User: The target is subunit IIA of a PTS sugar transporter from Selenomonadaceae.

Target sequence: MVRKELVLAGTELDSREAVIDYVATAADGAGLLASKDEFVEAVYRREEEISTSIGHGIAIPHGKTDAVKEAFMAFVSVKKPFCWDENSKDKILGVFLIGVPQSKADTLHLKAIAAISKRLINDDFRSELFACRNSEEAYRLLDEIDQGIK

Starting minibinder: SSEVEYLFPLLVELMRELIEEVIKYHAEKGDDGDGDISEDDFRFFIKVMINLYVDFIDSVKELQ

Predicted structure:
């Protein structure tokens, strides 16, 4: 579910809102969204339940909505760490934005979160991922995560 | 329903796999084999588990 066009390494993006908007715009341009605004709303609604900042410089914002035509996982890394929300001192270096179609039995987002987490517990993998200078380098590492989603 | 019958075992399996990976990683990286988990690794693990649980509950609610 990783889309090469949605892997953006070493960006100048500097806030949660900027990252989400940039990726949602790119996903919409790739034909993955029926409605960008509804997808972004679903992402923020989920974020309000509990923060998707999970430590180690990682956030996993996600939305499950019919505004998503085809499931995707995007990755954005940033040059300068930023605060995900006002209630946390944790700085973000990388963002996995996940979109899945609404389905009564669709569990793809659970599998994606688990697969991301299993790789990111490894310090060496995280360091390698955050050191990527371009999207091609990052995409090769993210393919390992995508294989684990099945 | 059949959807709930499958969501709960899936959650359990995903959580078990994550626990096993954390244990494996710390066993491989432990200098003396003590297996101590760092505070940052523990926070990461807990935050992931909470996120999985919240998403699971949301999925169950959508089935009702």
């Amino acid at each position: 579910m990783v889309r090469k066009e949605l892997v953006l390494a070493g960006t100048e993006l500097d806030s949660r809102e900027a990252v989400i908007d940039y990726v949602a715009t790119a996903a919409d341009g790739a034909g993955l969204l029926a409605s960008k605004d509804e997808f972004v709303e679903a992402v923020y609604r989920r974020e309000e339940e509990i923060s998707t900042s999970i430590g180690h410089g990682i956030a996993i914002p996600h939305g499950k909505t019919d505004a998503v035509k085809e499931a995707f996982m995007a990755f954005v890394s940033v040059k300068k760490p930023f605060c995900w929300d006002e209630n946390s001192k944790d700085k973000i270096l990388g963002v996995f934005l996940i979109g899945v179609p609404q389905s009564k039995a669709d569990t793809l987002h659970l599998k994606a979160i688990a697969a991301i987490s299993k790789r990111l517990i490894n310090d060496d993998f995280r360091s390698e991922l955050f050191a990527c200078r371009n999207s091609e380098e990052a995409y090769r590492l993210l393919d390992e995560i995508d294989q684990g989603i099945k | 329903s059949s959807e709930v019958e499958y969501l709960f075992p899936l959650l359990v399996e995903l959580m078990r796999e994550l626990i096993e990976e954390v244990i494996k990683y710390h066993a491989e990286k432990g200098d003396d084999g003590d297996g101590d988990i760092s505070e940052d690794d523990f926070r990461f693990f807990i935050k992931v588990m909470i996120n999985l649980y919240v998403d699971f509950i949301d999925s169950v609610k959508e089935l009702q």

What site does the binder cover?

Model: Its two helices lie across a hydrophobic surface that includes the target's Ile54, Leu110, Ile113, Ala114 and Ile121, bordered by charged residues such as Arg46, Asp90 and Lys118. All structures and binding outcomes here are computed predictions, not measurements. Mutations always refer to the binder, and the partners they contact belong to the target.

User: What happens with Asp41→Glu + Asn51→Tyr + Glu62→Arg?

Model: Asp41 hydrogen-bonds to His56, Asn51 to Arg46 and the Ser51 backbone, and Glu62 forms a salt bridge with Lys64. Predicted binding is reduced. Tyr51 lies along the target's Ile50–Ile54 loop, but the His56 and Arg46 bonds disappear, and Arg62 puts a positive charge beside Lys64. Those polar losses probably outweigh the added packing.

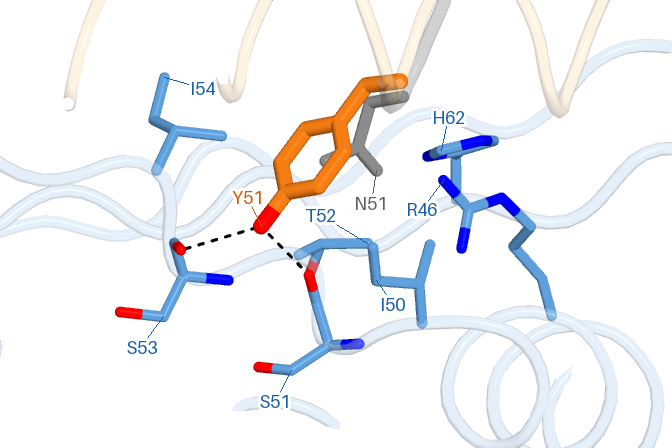
Asn51→Tyr, with the old side chain gray, the new one orange, and target residues including Arg46 and Ile50–Ile54 blue. The close-ups each come from a single predicted structure, whose polar contacts are dashed; the text counts only contacts that most of the models share.

User: And Leu7→Asp + Lys29→Tyr + Lys47→Ser?

Model: Leu7 rests on Thr107, Lys29 grazes Asp124, and Lys47 lies against Ile54 while pairing with Asp90. The result is a predicted loss. Asp7 and Tyr29 find no steady partner, and Ser47 keeps only Ile54. Losing the salt bridge and the Thr107 contact may both matter.

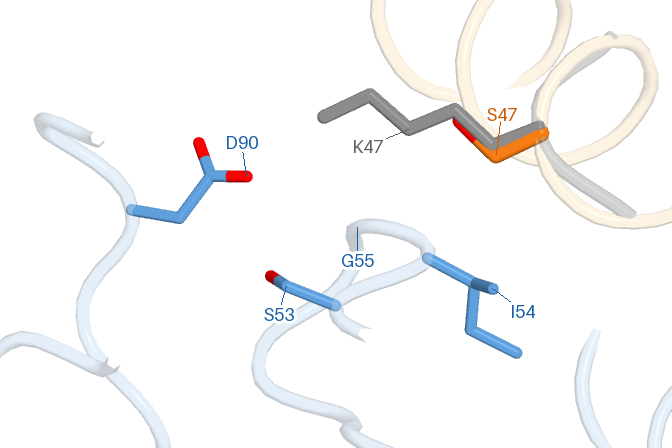
Lys47→Ser beside target Ile54 and Asp90.

User: What about Leu7→Phe + Leu14→Pro + Asp58→Pro?

Model: Leu7 touches Thr107, Leu14 nestles against Leu110, Lys111 and Ala114, and Asp58 sits near the like-charged Glu49. Predicted binding is sharply reduced. Pro14 hardly reaches the target, and the other two make no lasting contact. Proline lacks the backbone NH that helical hydrogen bonds need, so both helices may also suffer.

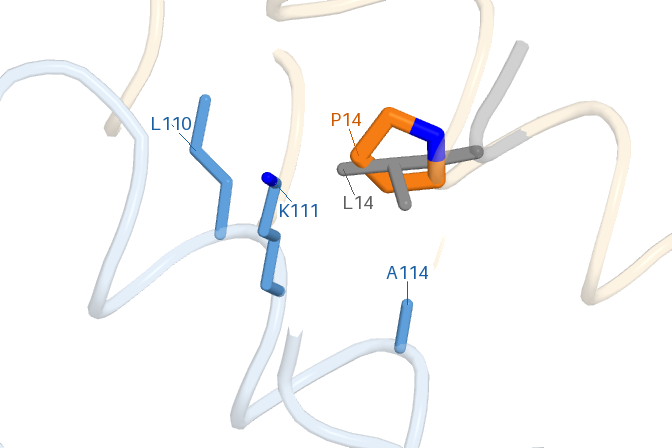
Leu14→Pro facing target Leu110, Lys111 and Ala114.

User: How does Lys47→Arg + Ser59→Ile + Leu63→Asn fare?

Model: Lys47 contacts Ile54 and Asp90, Ser59 only brushes Lys64 and His109, and Leu63 leans on Lys104. Predicted binding is improved, and this variant becomes the working design. Arg47 keeps both partners, Ile59 settles against His109 and Leu110, and Asn63 just grazes Asp106. The binder's Asp55 also reaches Leu110. Extra hydrophobic burial is a plausible reason, though no mutation is tested alone.

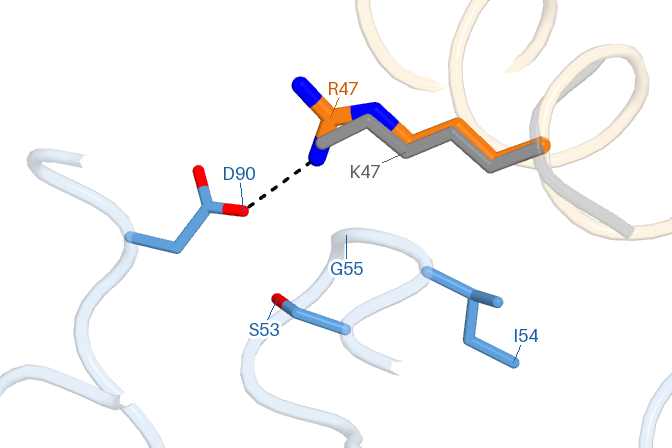
Lys47→Arg beside target Ile54 and Asp90.

User: What does Leu14→Tyr + Glu21→Ser + Leu52→Tyr do?

Model: Leu14 covers Leu110, Lys111 and Ala114, Glu21 lies against Lys118, and Leu52 meets Leu110 and Ile113. There is a large predicted loss. Tyr14 retains only Ala114, Tyr52 only Leu110, and Ser21 scarcely reaches Lys118. Rigid rings seem to fit this patch less well than leucines.

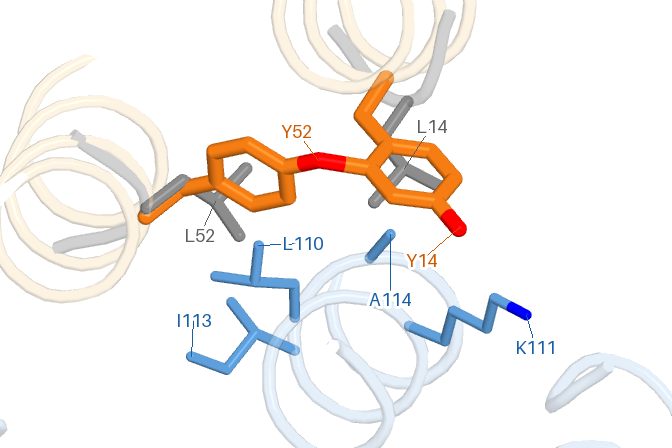
Leu14→Tyr + Leu52→Tyr around target Leu110, Lys111, Ile113 and Ala114.

User: And Ser1→Asn + Val22→Phe + Asp55→Tyr?

Model: Ser1 has no steady partner, Val22 touches Ile121, and Asp55 forms a salt bridge with Arg46 and a hydrogen bond with His62. This variant has reduced predicted binding. Phe22 still meets Ile121, while Tyr55 keeps the packing against His109 and Leu110 but loses both polar links, the likeliest cost.

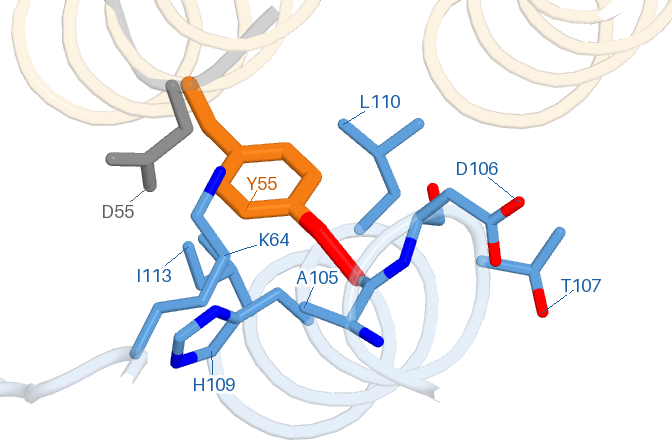
Asp55→Tyr near target His109, Leu110 and Ile113.

User: What about Glu21→Ala + Leu52→Tyr + Glu62→Asp?

Model: Glu21 touches Lys118, Leu52 spans Leu110 and Ile113, and Glu62 bonds with Lys64 and Gln102. Predicted binding is reduced. Ala21 merely brushes Ile121, Tyr52 again misses Ile113, and the shorter Asp62 keeps only Gln102. A poorer fit at position 52 may contribute.

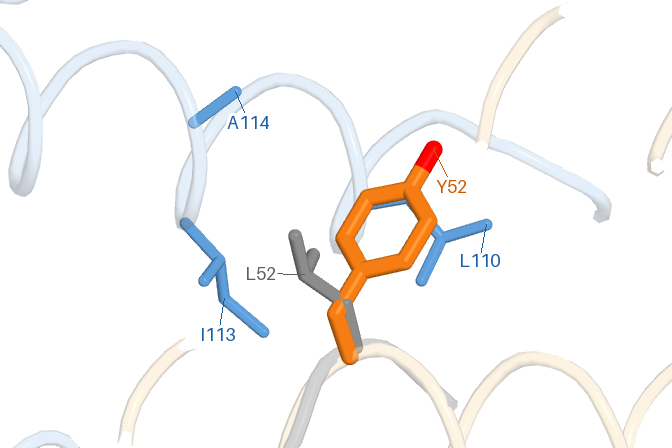
Leu52→Tyr against target Leu110, Ile113 and Ala114.

User: How does Leu14→Arg + Glu21→Asp + Leu52→Phe turn out?

Model: The two leucines share the patch around Leu110, and Glu21 rests on Lys118. The predicted loss is large. Arg14 and Asp21 have no steady contacts, Phe52 misses Ile113, and the binder's Glu17 loses its salt bridge to Lys118. Arginine probably suits a hydrophobic spot flanked by lysines poorly.

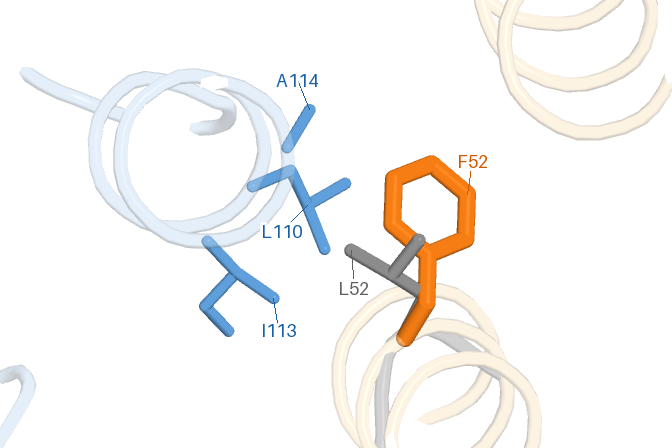
Leu52→Phe against target Leu110, Ile113 and Ala114.

User: And Asp36→Tyr + Asn51→His + Asp58→Asn?

Model: Asp36 sits in a loop without a partner, Asn51 bonds to Arg46 and the Ser51 backbone, and Asp58 neighbors Glu49. Predicted binding is essentially unchanged, so the working design stays. His51 preserves both bonds, and Asn58 replaces a charge repulsion with a hydrogen bond to Glu49. Lost packing at the binder's Val48, Ile50 and Val54 may offset that.

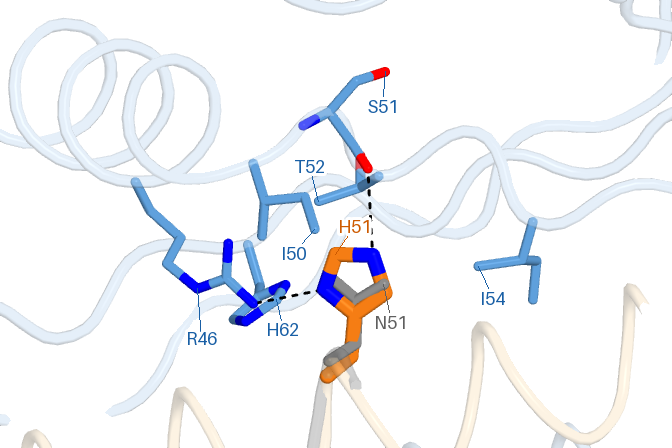
Asn51→His near target Arg46, Ile50, Ser51 and Thr52.

User: What comes of Glu21→Asp + Tyr25→His + Phe44→Ser?

Model: Glu21 touches Lys118, Tyr25 lies over Ile121 and Asn122 while bonding to Asp123, and Phe44 sits among Ile54, His56, Ser117, Leu120 and Ile121. A predicted loss follows. Asp21 makes only glancing contacts, His25 keeps just Ile121, and Ser44 bonds to the Ile54 backbone. That bond probably cannot replace the lost aromatic packing.

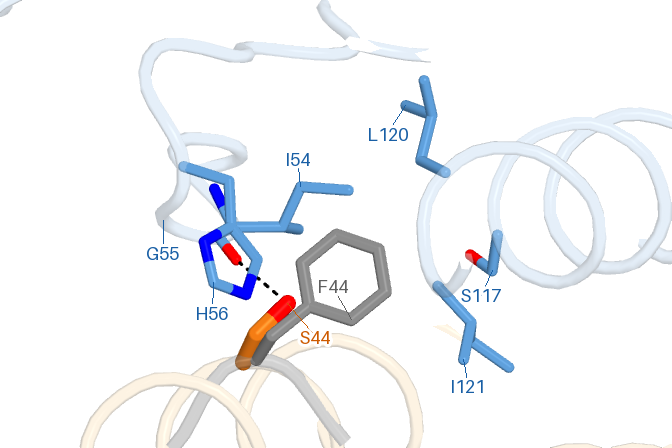
Phe44→Ser amid target Ile54, His56, Ser117, Leu120 and Ile121.

User: What about Glu17→Tyr + Leu18→Ala + Val54→Asp?

Model: Glu17 pairs with Lys118, Leu18 lies against Ser117 and Lys118, and Val54 touches the target's Glu49 and Ile50. Predicted binding is greatly reduced. Tyr17 and Ala18 lose hold of the target, while Asp54 gains a salt bridge to Arg46 but sits near the negative Glu49. A loosened first helix and charge repulsion could both contribute.

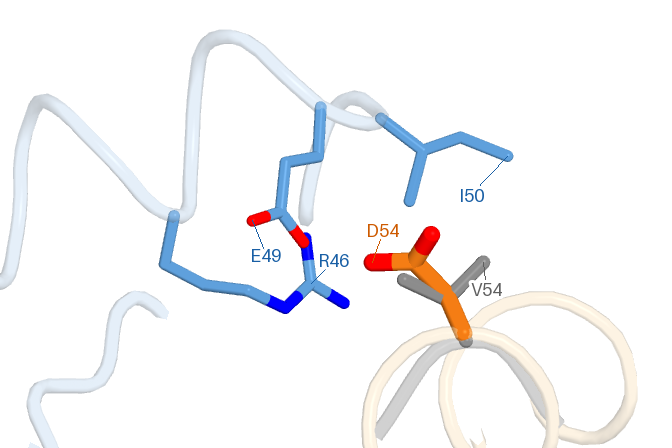
Val54→Asp beside target Arg46, Glu49 and Ile50.

User: And Glu21→Lys + Phe44→Met + Asn51→Gln?

Model: Glu21 rests on Lys118, Phe44 fills the space between Ile54 and Ile121, and Asn51 bonds to Arg46 and Ser51. This brings a large predicted loss. Met44 and Gln51 keep the old partners, and Lys21 pairs with Asp123, though near the positive Arg126. The binder's Leu14, Leu18 and Tyr25 each lose some packing, but the contacts do not clearly explain so steep a drop.

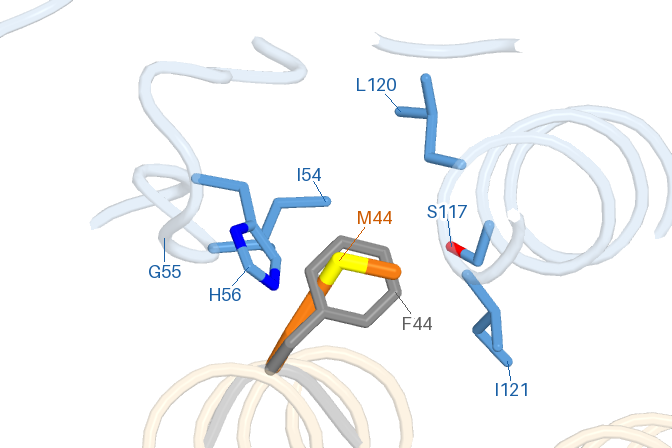
Phe44→Met amid target Ile54, His56, Ser117, Leu120 and Ile121.

User: How does Glu3→Asp + Phe44→Ile + Asp55→Val fare?

Model: Glu3 lies near Asp106, Phe44 reaches from Ile54 across to Ile121, and Asp55 bonds with Arg46 and His62. Predicted binding is reduced. Asp3 has no steady partner, Ile44 reaches only Ile54 and His56, and Val55 retains packing without the polar bonds. Position 44 seems to need more reach, and position 55 its carboxylate.

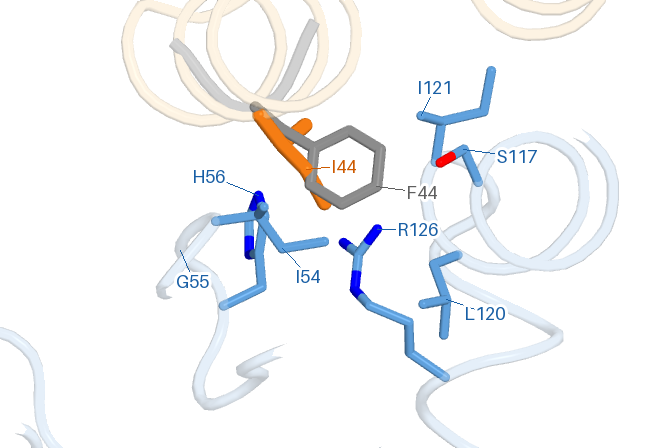
Phe44→Ile with target Ile54, His56, Leu120 and Ile121.

User: What does Glu39→Pro + Asp40→Glu + Val48→Ile do?

Model: Glu39 has no steady contact, Asp40 grazes His56, and Val48 touches Ile54 and Ser117. Predicted binding is about unchanged, and the mutations are not kept. Pro39 stays off the target, Glu40 still grazes His56, and Ile48 keeps Ser117. Packing gains and losses nearby appear to cancel.

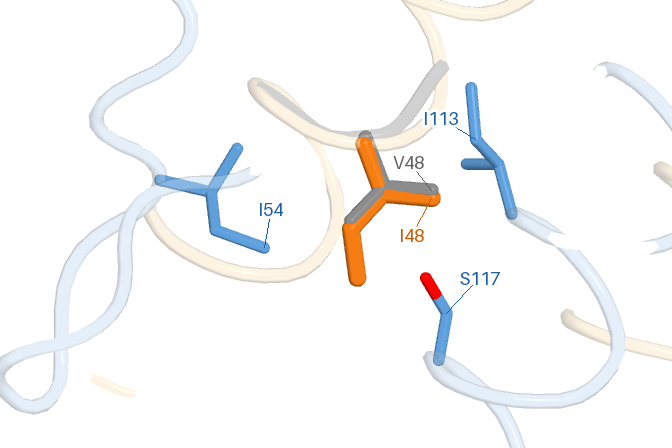
Val48→Ile near target Ile54, Ile113 and Ser117.

User: And Pro9→Glu + Asp40→Glu + Glu62→Ala?

Model: Pro9 lacks a partner, Asp40 brushes His56, and Glu62 bonds with Lys64 and Gln102. There is no clear predicted gain or loss, so the working design stands. Ala62 gives up both bonds, while Glu40 hydrogen-bonds to His56. Either these changes balance or the Glu62 bonds matter little.

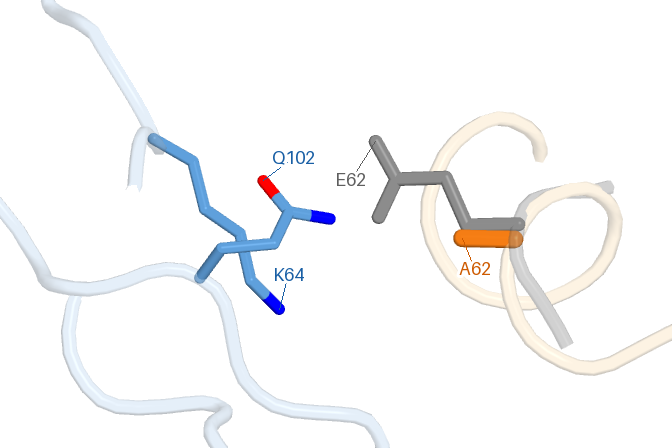
Glu62→Ala beside target Lys64 and Gln102.

User: What about Glu3→Phe + Leu14→Phe + Asp55→Thr?

Model: Glu3 neighbors Asp106, Leu14 meets Leu110, Lys111 and Ala114, and Asp55 holds Arg46 and His62. Predicted binding is strongly reduced. Phe3 finds no partner, and Thr55 loses both polar bonds. Phe14 keeps the leucine's partners, but the binder's Leu10, Glu17 and Leu18 lose contacts, suggesting that the ring displaces their helix.

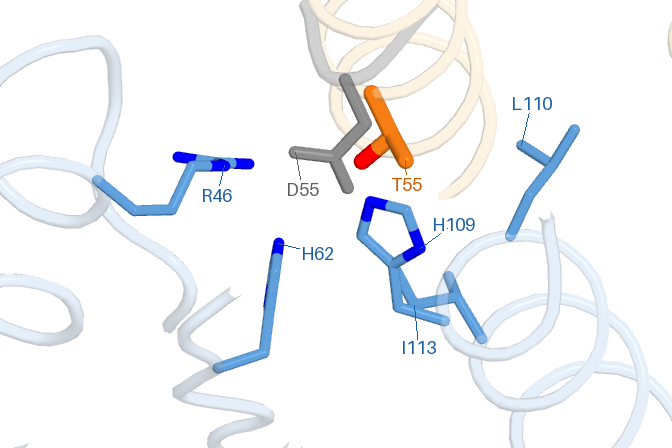
Asp55→Thr among target Arg46, His62, His109, Leu110 and Ile113.

User: What happens with Tyr6→Asp + Glu13→Arg + Asp40→Glu?

Model: Tyr6 and Glu13 make no steady contact, and Asp40 just brushes His56. The variant gives a predicted gain and becomes the working design. Arg13 hydrogen-bonds to the backbone of the target's C-terminal Lys150, while Asp6 and Glu40 add no contacts. The new bond may help, but its effect is not isolated.

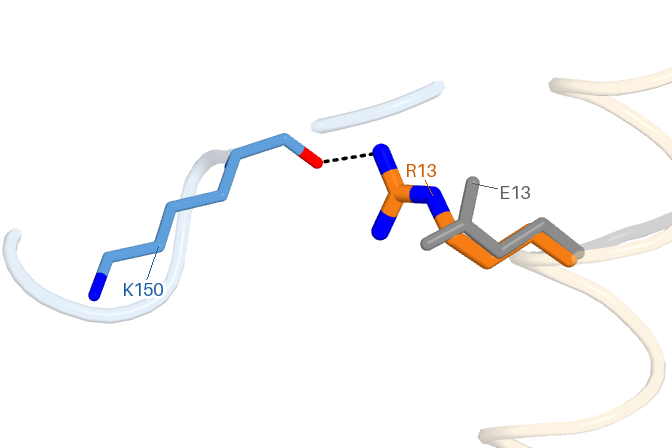
Glu13→Arg beside target Lys150.

User: And Val22→Thr + Gly35→Ala + Val48→Ile?

Model: Val22 rests on Ile121, Gly35 is a loop residue without a partner, and Val48 touches Ile54 and Ser117. With predicted binding effectively unchanged, these mutations are not kept. Thr22 only skims Ile121, and Ile48 keeps both partners. The extra methyl group at position 48 again seems tolerated.

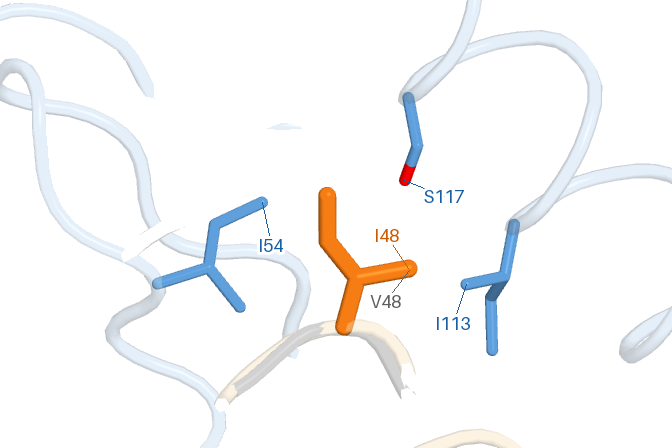
Val48→Ile with target Ile54, Ile113 and Ser117.

User: Which design is best overall?

Model: It combines Lys47→Arg + Ser59→Ile + Leu63→Asn with Tyr6→Asp + Glu13→Arg + Asp40→Glu. Predicted binding is improved over the start, and the interface is modelled with confidence.

Final sequence: SSEVEDLFPLLVRLMRELIEEVIKYHAEKGDDGDGDISEEDFRFFIRVMINLYVDFIDIVKENQ

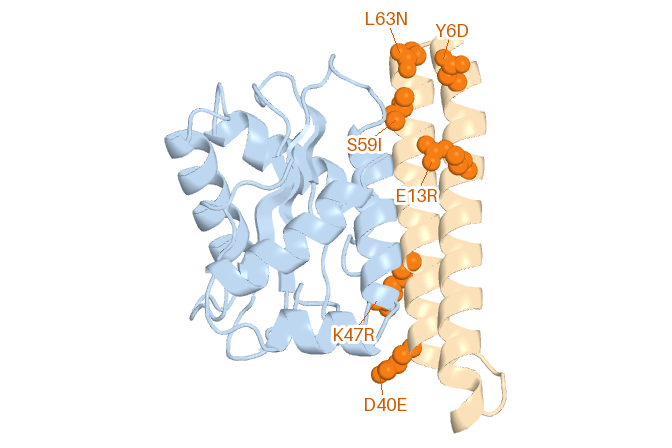
The final complex, with the target pale blue, the binder pale orange, and side chains that differ from the start as orange spheres.

User: What does this target want from a binder?

Model: The predictions favor a closely fitted hydrophobic center: leucines at binder positions 14 and 52 around the target's Leu110, Leu18 against Ser117 and Lys118, and the rings of Phe44 and Tyr25 on Ile121. Around it, they favor Asp55 pairing with Arg46 and His62, a compact hydrogen-bonding residue at 51, an acid at 17 facing Lys118, and a long positive side chain at 47 facing Asp90. Ile59 and Arg13 extend the interface and accompany the predicted gains, while position 48 accepts valine or isoleucine.

Because the mutations come in groups, each preference is an inference. The predictions argue against proline, arginine or aromatic rings at 14, rings at 52, non-aromatic replacements for Phe44, and removing the negative charge at 55.